The target is the thiamine biosynthesis protein ThiS from Eubacteriales: MIKVNGEIINGYEGKTLNEFLCNEGYEITRIAVELNGAIARKKDYQSIILKENDTLEVVTFVGGG

The starting binder is an antibody Fv, with heavy and light variable domains: VH: EVQLVQSGAEVKKPGSSVKVSCKASGYSFLMAAIHWVRQAPGQGLEWIGEIIVVDDATKYNQKFKDRATLTVDKSTSTAYMELSSLRSEDTAVYYCARYYDPGDKKALDVWGQGTLVTVSS VL: DIQMTQSPSSVSASVGDRVTITCKASQSIGDDLAWYQQKPGKSPKLLIYKGGNLESGVPSRFSDSGSGTDFTLTISSLQPEDFATYFCQQAVELPFTFGGGTKVEIK

Here is the predicted structure of the unmutated complex.
Amino acid sequence: MIKVNGEIINGYEGKTLNEFLCNEGYEITRIAVELNGAIARKKDYQSIILKENDTLEVVTFVGGG
Amino acid sequence: EVQLVQSGAEVKKPGSSVKVSCKASGYSFLMAAIHWVRQAPGQGLEWIGEIIVVDDATKYNQKFKDRATLTVDKSTSTAYMELSSLRSEDTAVYYCARYYDPGDKKALDVWGQGTLVTVSS
Amino acid sequence: DIQMTQSPSSVSASVGDRVTITCKASQSIGDDLAWYQQKPGKSPKLLIYKGGNLESGVPSRFSDSGSGTDFTLTISSLQPEDFATYFCQQAVELPFTFGGGTKVEIK
Repeated sequence: MIKVNGEIINGYEGKTLNEFLCNEGYEITRIAVELNGAIARKKDYQSIILKENDTLEVVTFVGGG
Repeated sequence: EVQLVQSGAEVKKPGSSVKVSCKASGYSFLMAAIHWVRQAPGQGLEWIGEIIVVDDATKYNQKFKDRATLTVDKSTSTAYMELSSLRSEDTAVYYCARYYDPGDKKALDVWGQGTLVTVSS
Repeated sequence: DIQMTQSPSSVSASVGDRVTITCKASQSIGDDLAWYQQKPGKSPKLLIYKGGNLESGVPSRFSDSGSGTDFTLTISSLQPEDFATYFCQQAVELPFTFGGGTKVEIK
């Protein structure tokens, strides 16, 4: 399992960060992500593989309506 | 502890440009957005635009879209607002403010001290 | 754009008075409203954010009520440091828009 904004989430080990963000309904152009305390850059979302005990912090920004 | 410190007051002539800096400290600069808001003498607050620091993504109030440019220097944790083609009605205090919303706070929680820009002929 | 209409534009009050300030949005903003305090020559300071939550360090004499389009900031017992201008702001969409302000003065 992984931890996202302090909440335990199951089912994403072995999935890309991009798959997680899209499946959970995040607007990719309006977020910032830290993975295990380090900034995950948007260009790396499709190559980053989520692992057991990963910690994500996802901040969302107002999308303009 | 969390601070936004802005550059000093500026006096400008009509038609020129101004670039205001906003240095951030005490928080994860890349995880936040910087918004710019101005206040003309005797008037309320007017939103200029937003920059999402991590990817330099910008949104502008349509009123300023052709004259305002928001940038960041990630290596110095500094945001910039440039306003071109200045007119007397651009005389205002310009503020930077942080948007940092890990818990759905939806507010500008830290503001710079403001930069007075005076445009006079 | 969402228009924020704030009233009154000013109020004269004494220390200890209860002060109420109203803010009306031109369309529903849910509870996505923030309140700011601004003293002369200073930047705005966040008081209350989404859902009527007090920012850290803000005294409990400040509260907000309402949702949708009609909101009220209340100062239950005005203190000397509360003489300032107050602004509401919708945080539901960009551009962010602010009320015109309410100046709370000594009288």

The site is a stretch of ThiS strands and nearby loops. Heavy Met31 lies across target Ala32, Val33, Glu34, Ile39, Glu57 and Val59. Target Phe61 meets heavy Ala33, Ile52 and Tyr99, while target Val62 sits against that same tyrosine and light Leu94 and Phe96. Around this largely hydrophobic patch, heavy Glu50 and Asp55 form salt bridges with target Arg30 and Lys42, respectively.

Numbering runs sequentially along each chain, and each round mutates the parent, the best design so far. All structures and binding changes here are computed, with nothing measured in the lab.

In round one, there is reason to expect that heavy Tyr99Gln/light Leu94Ile makes binding much weaker. Both original residues touch target Val62, and the tyrosine also covers Phe61. The variant has no reliable pose. Losing the aromatic ring is a plausible cause, though the reshaped light side chain could contribute.

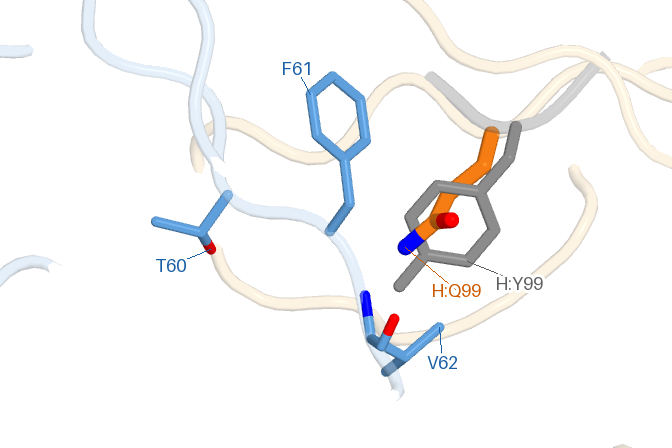
Heavy Tyr99Gln near target Thr60, Phe61 and Val62, with the old side chain gray, the new one orange and the target blue. In every panel, a dashed line is a polar contact in that particular model; a bond that most other predictions lack is treated as absent in the text.

Round two brings heavy Met31Leu: predicted binding stays about level. The shorter, branched leucine keeps target Ala32, Glu34, Ile39 and Val59 but lets go of Val33 and Glu57. Heavy Asp101 gains a backbone hydrogen bond with target Thr60. Another hydrophobic residue seems acceptable here, but the parent keeps methionine.

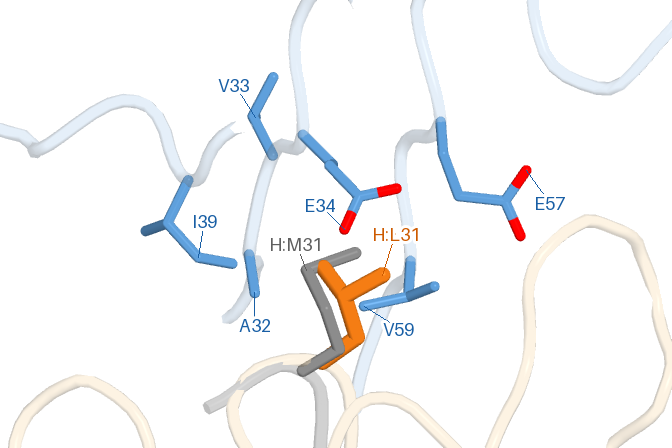
Heavy Met31Leu among target Ala32, Glu34, Ile39 and Val59.

The short version for round three, heavy Met31Arg/light Glu93Ser: likely far worse binding. No dependable pose emerges. Light Glu93 only grazes target Val62 in the parent, so suspicion falls on putting arginine's charge where methionine lies against hydrophobic side chains.

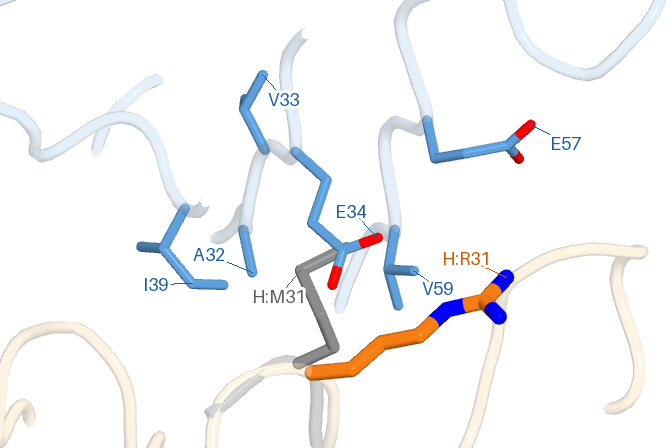
Heavy Met31Arg laid onto the parent's pose, near target Ala32, Glu34, Ile39 and Val59.

In round four, heavy Tyr99Phe/light Val92Thr can be expected to weaken binding. Phenylalanine still rests on target Phe61 and Val62, and threonine, like valine, only brushes Val62. These contacts don't explain the drop.

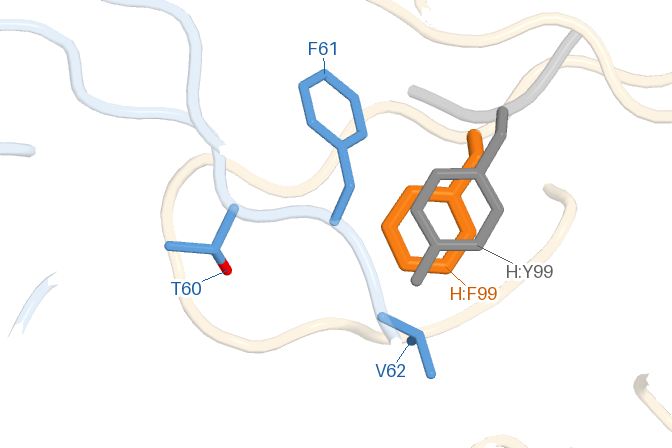
Heavy Tyr99Phe beside target Thr60, Phe61 and Val62.

A note on round five, heavy Asp101Ile/light Glu93Phe: predicted binding falls sharply. In the parent, the aspartate skims target Val59 and Thr60, and the glutamate skims Val62. Swapping both acids for hydrophobic residues leaves no trustworthy pose, so the cause is unclear.

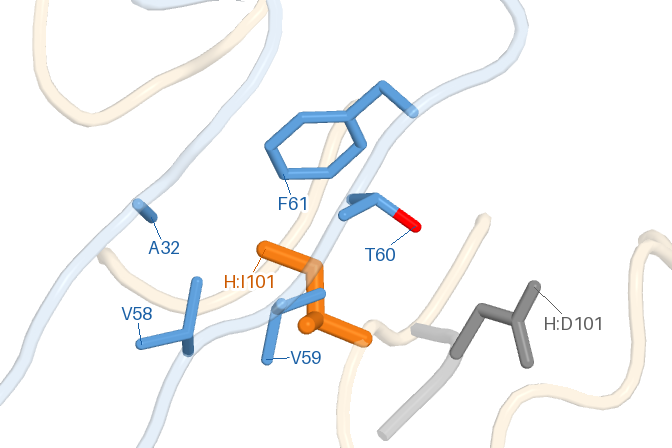
Heavy Asp101Ile laid onto the parent's pose, near target Val59, Thr60 and Phe61.

Round six, heavy Ser28Tyr/Asp55Ile, in short: binding is predicted to be much worse. Tyrosine leans on target Glu34 and Ile39 but gives up serine's hydrogen bond to Glu34. Isoleucine hardly reaches target Thr29 and Lys42, and the salt bridge is gone. The added packing seems poor compensation for the lost polar bonds.

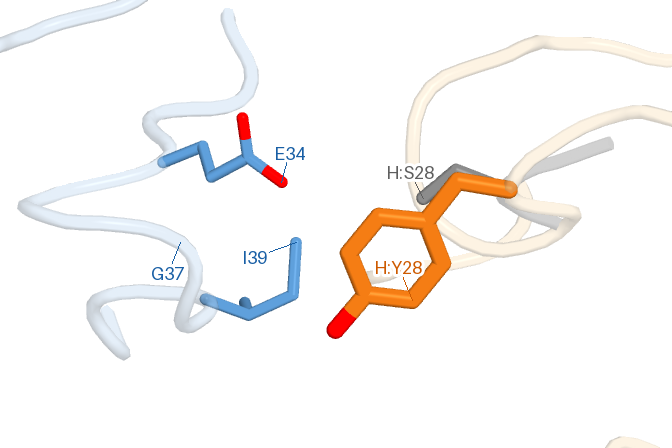
Heavy Ser28Tyr near target Glu34, Gly37 and Ile39.

In round seven, there is reason to expect that heavy Ala57Asp makes binding stronger. Alanine has no steady contact, whereas aspartate forms a salt bridge with target Arg30, whose broad guanidinium group can engage more than one acid. The backbone bond between heavy Asp101 and target Thr60 also appears. This design becomes the parent.

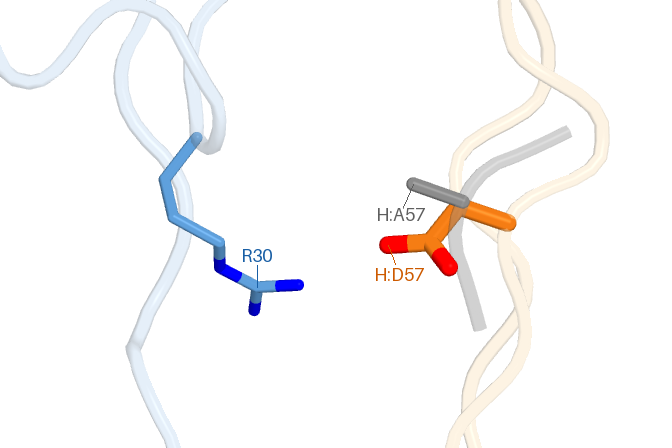
Heavy Ala57Asp beside target Arg30.

Round eight brings heavy Glu50Asp/Ile52Val: predicted binding goes up. Both side chains lose a carbon. Aspartate keeps the bridge to target Arg30, while valine leaves Arg30 and stays on Phe61. Heavy Asp57 adds a backbone hydrogen bond to that arginine, and the like charge of heavy Lys59 no longer sits close to it, suggesting that Arg30 fits better.

Elsewhere, heavy Val54 and Pro102 gain packing on target Ala32 and Asn5, respectively, while heavy Met31 leaves target Val59 and the bond to target Thr60 lapses. Both mutations carry forward and share the credit.

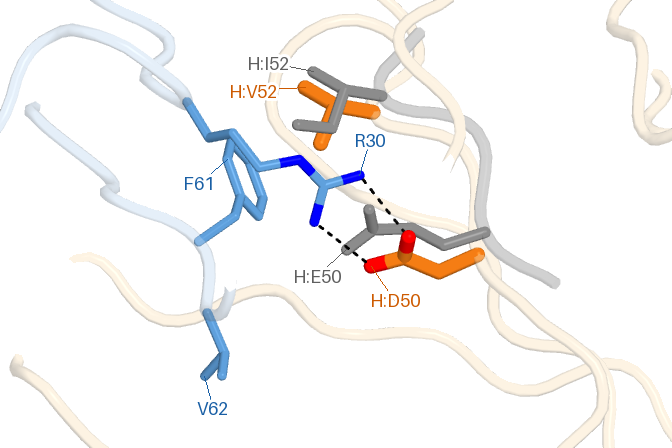
Heavy Glu50Asp/Ile52Val near target Arg30, Phe61 and Val62.

The short version for round nine, heavy Tyr99Phe/Asp104Lys: little predicted change. The ring stays on target Phe61 and Val62, and neither residue at heavy 104 makes a lasting contact. Heavy Val52 picks up target Arg30, but the parent stands.

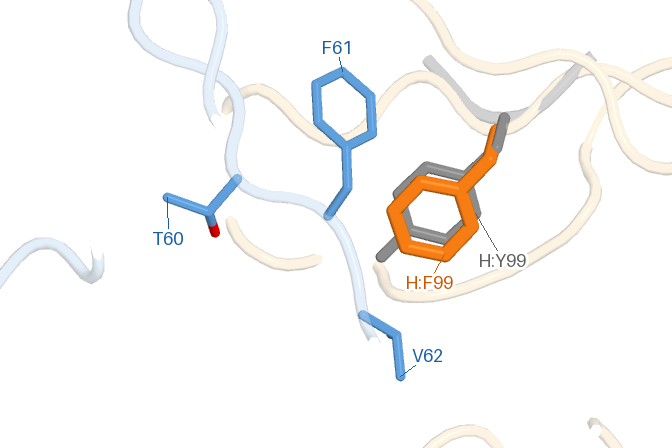
Heavy Tyr99Phe with target Thr60, Phe61 and Val62.

In round ten, heavy Val52Trp/Tyr100Asn is expected to weaken binding greatly. No convincing pose remains. Tryptophan may be too large for valine's place against target Phe61, and asparagine removes the ring that covers target Val59. Either could be responsible.

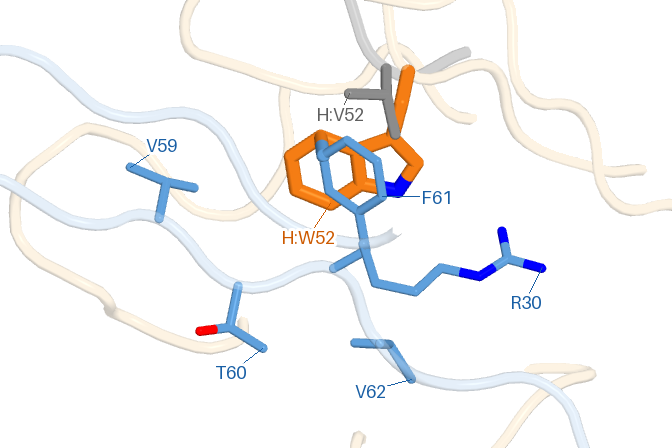
Heavy Val52Trp near target Arg30, Val59 and Phe61.

A note on round eleven, heavy Ala33Gln/Lys106Ala: modelled binding drops steeply. Glutamine keeps alanine's contact with target Phe61 and adds a hydrogen bond to the Val62 backbone, while the lysine's faint touch on Val62 disappears. Despite some other new contacts, target Arg30 loses its bridge to heavy Asp50 and its backbone bond with heavy Asp57. Those losses may outweigh the gains.

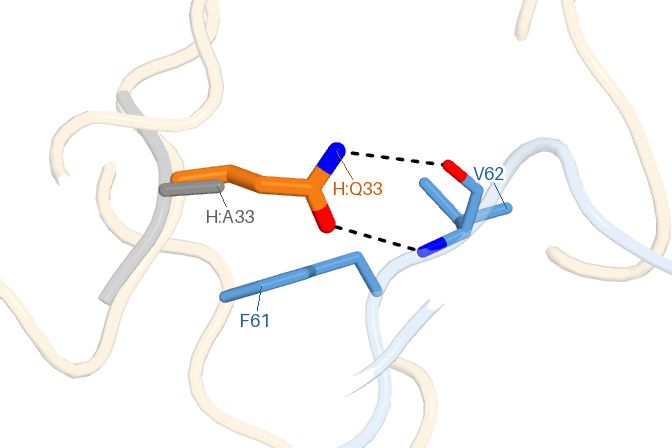
Heavy Ala33Gln beside target Phe61 and Val62.

Round twelve, heavy Met31Leu/Asp50Tyr, in brief: far worse predicted binding. Leucine covers much the same patch as methionine. Tyrosine bonds to the backbone of target Val62, but Arg30 loses both salt bridges and its packing with heavy Lys59. Since Met31Leu alone is neutral in an earlier parent, Asp50Tyr is the likelier cause.

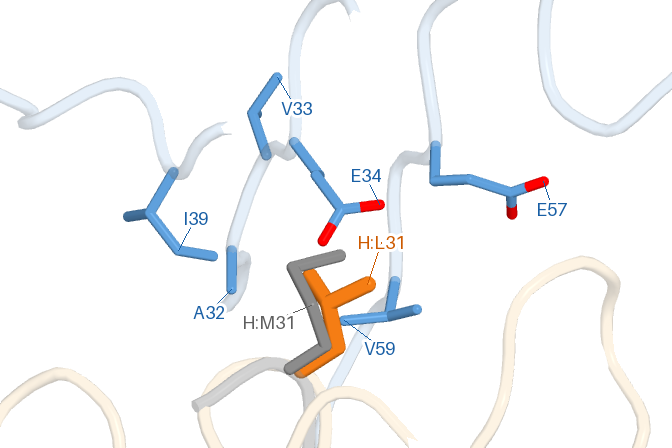
Heavy Met31Leu near target Ala32, Ile39, Glu57 and Val59.

In round thirteen, there is reason to expect that heavy Ala33Asn/Val52Gln makes binding much weaker. Both positions still touch target Phe61, yet heavy Asp50 and Asp57 lose their bridges to target Arg30. Larger, polar side chains here apparently disturb the neighbouring charge pairs, and new hydrogen bonds to target Thr60 don't make up for it.

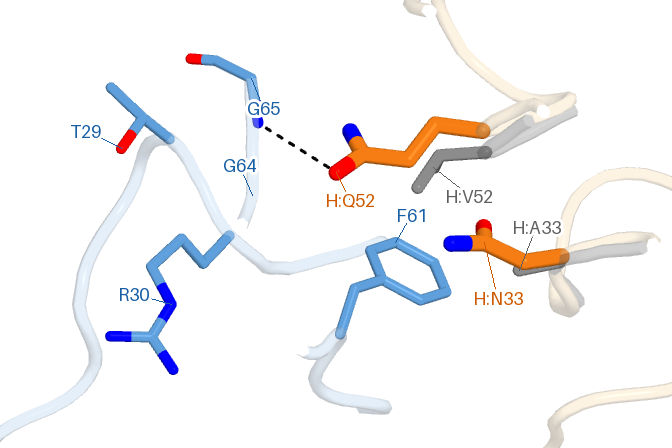
Heavy Ala33Asn/Val52Gln near target Thr29, Arg30 and Phe61.

Round fourteen brings heavy Tyr99His/light Val92Glu: predicted binding stays roughly put. The smaller ring keeps target Phe61 but loses Val62. Heavy Lys106 now meets that valine and heavy Val52 reaches target Arg30, perhaps compensating. Light 92 still only grazes target Val62, and the parent is unchanged.

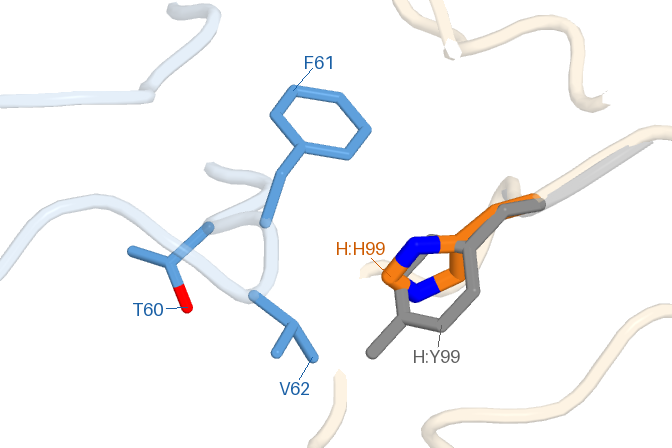
Heavy Tyr99His beside target Thr60, Phe61 and Val62.

The short version for round fifteen, heavy Tyr99Phe/Pro102Asp: better predicted binding. Phenylalanine holds target Phe61 and Val62. Aspartate keeps proline's backbone hydrogen bond to target Asn5 but sheds its packing on Asn5, Glu57 and Val59. Heavy Met31, Val52 and Asp101 gain contacts with target Val59, Arg30 and Thr60, respectively, while heavy Val54 leaves target Ala32.

Tyr99Phe brings no gain in its other pairings, which hints that replacing the rigid proline lets the loop settle, although neither mutation is tested alone. Both are kept.

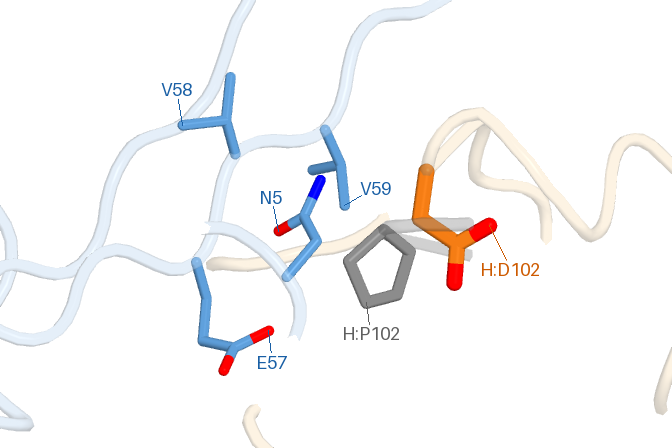
Heavy Pro102Asp near target Asn5, Glu57 and Val59.

The best design carries heavy Glu50Asp/Ile52Val/Ala57Asp/Tyr99Phe/Pro102Asp, has a confidently modelled interface and is predicted to bind far better than the start: VH: EVQLVQSGAEVKKPGSSVKVSCKASGYSFLMAAIHWVRQAPGQGLEWIGDIVVVDDDTKYNQKFKDRATLTVDKSTSTAYMELSSLRSEDTAVYYCARFYDDGDKKALDVWGQGTLVTVSS VL: DIQMTQSPSSVSASVGDRVTITCKASQSIGDDLAWYQQKPGKSPKLLIYKGGNLESGVPSRFSDSGSGTDFTLTISSLQPEDFATYFCQQAVELPFTFGGGTKVEIK

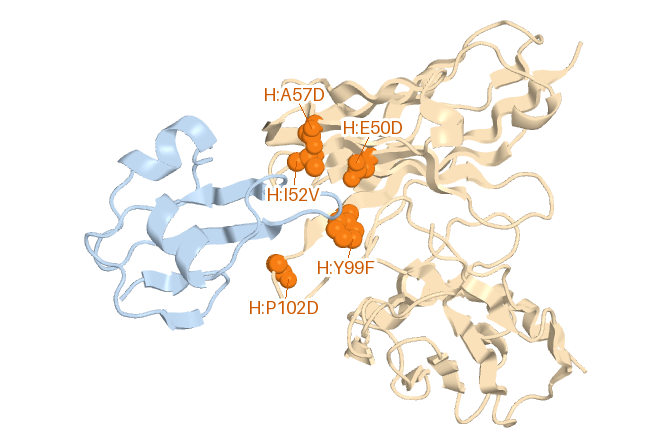
The final complex, with ThiS pale blue, the binder pale orange and the mutated side chains as orange spheres.

For ThiS, the predictions favor short acids at heavy 50 and 57 around target Arg30, with small hydrophobic residues at heavy 33 and 52 against target Phe61. They favor an aromatic ring at heavy 99, whose hydroxyl appears dispensable, and methionine or leucine at heavy 31 across the strands. Aspartate is preferred to proline at heavy 102, at least alongside heavy Phe99. The best design also retains heavy Tyr100 on target Val59, light Leu94 and Phe96 on target Val62, and polar links from heavy Ser28 and Asp55 to target Glu34 and Lys42.

The cautions come from paired mutations, so they are less certain: avoid arginine at heavy 31, bulky or polar replacements at heavy 33 and 52, losing the rings at heavy 99 and 100, and making the polar rim hydrophobic. Above all, the predictions favor keeping the salt bridges to target Arg30 over gaining hydrogen bonds elsewhere.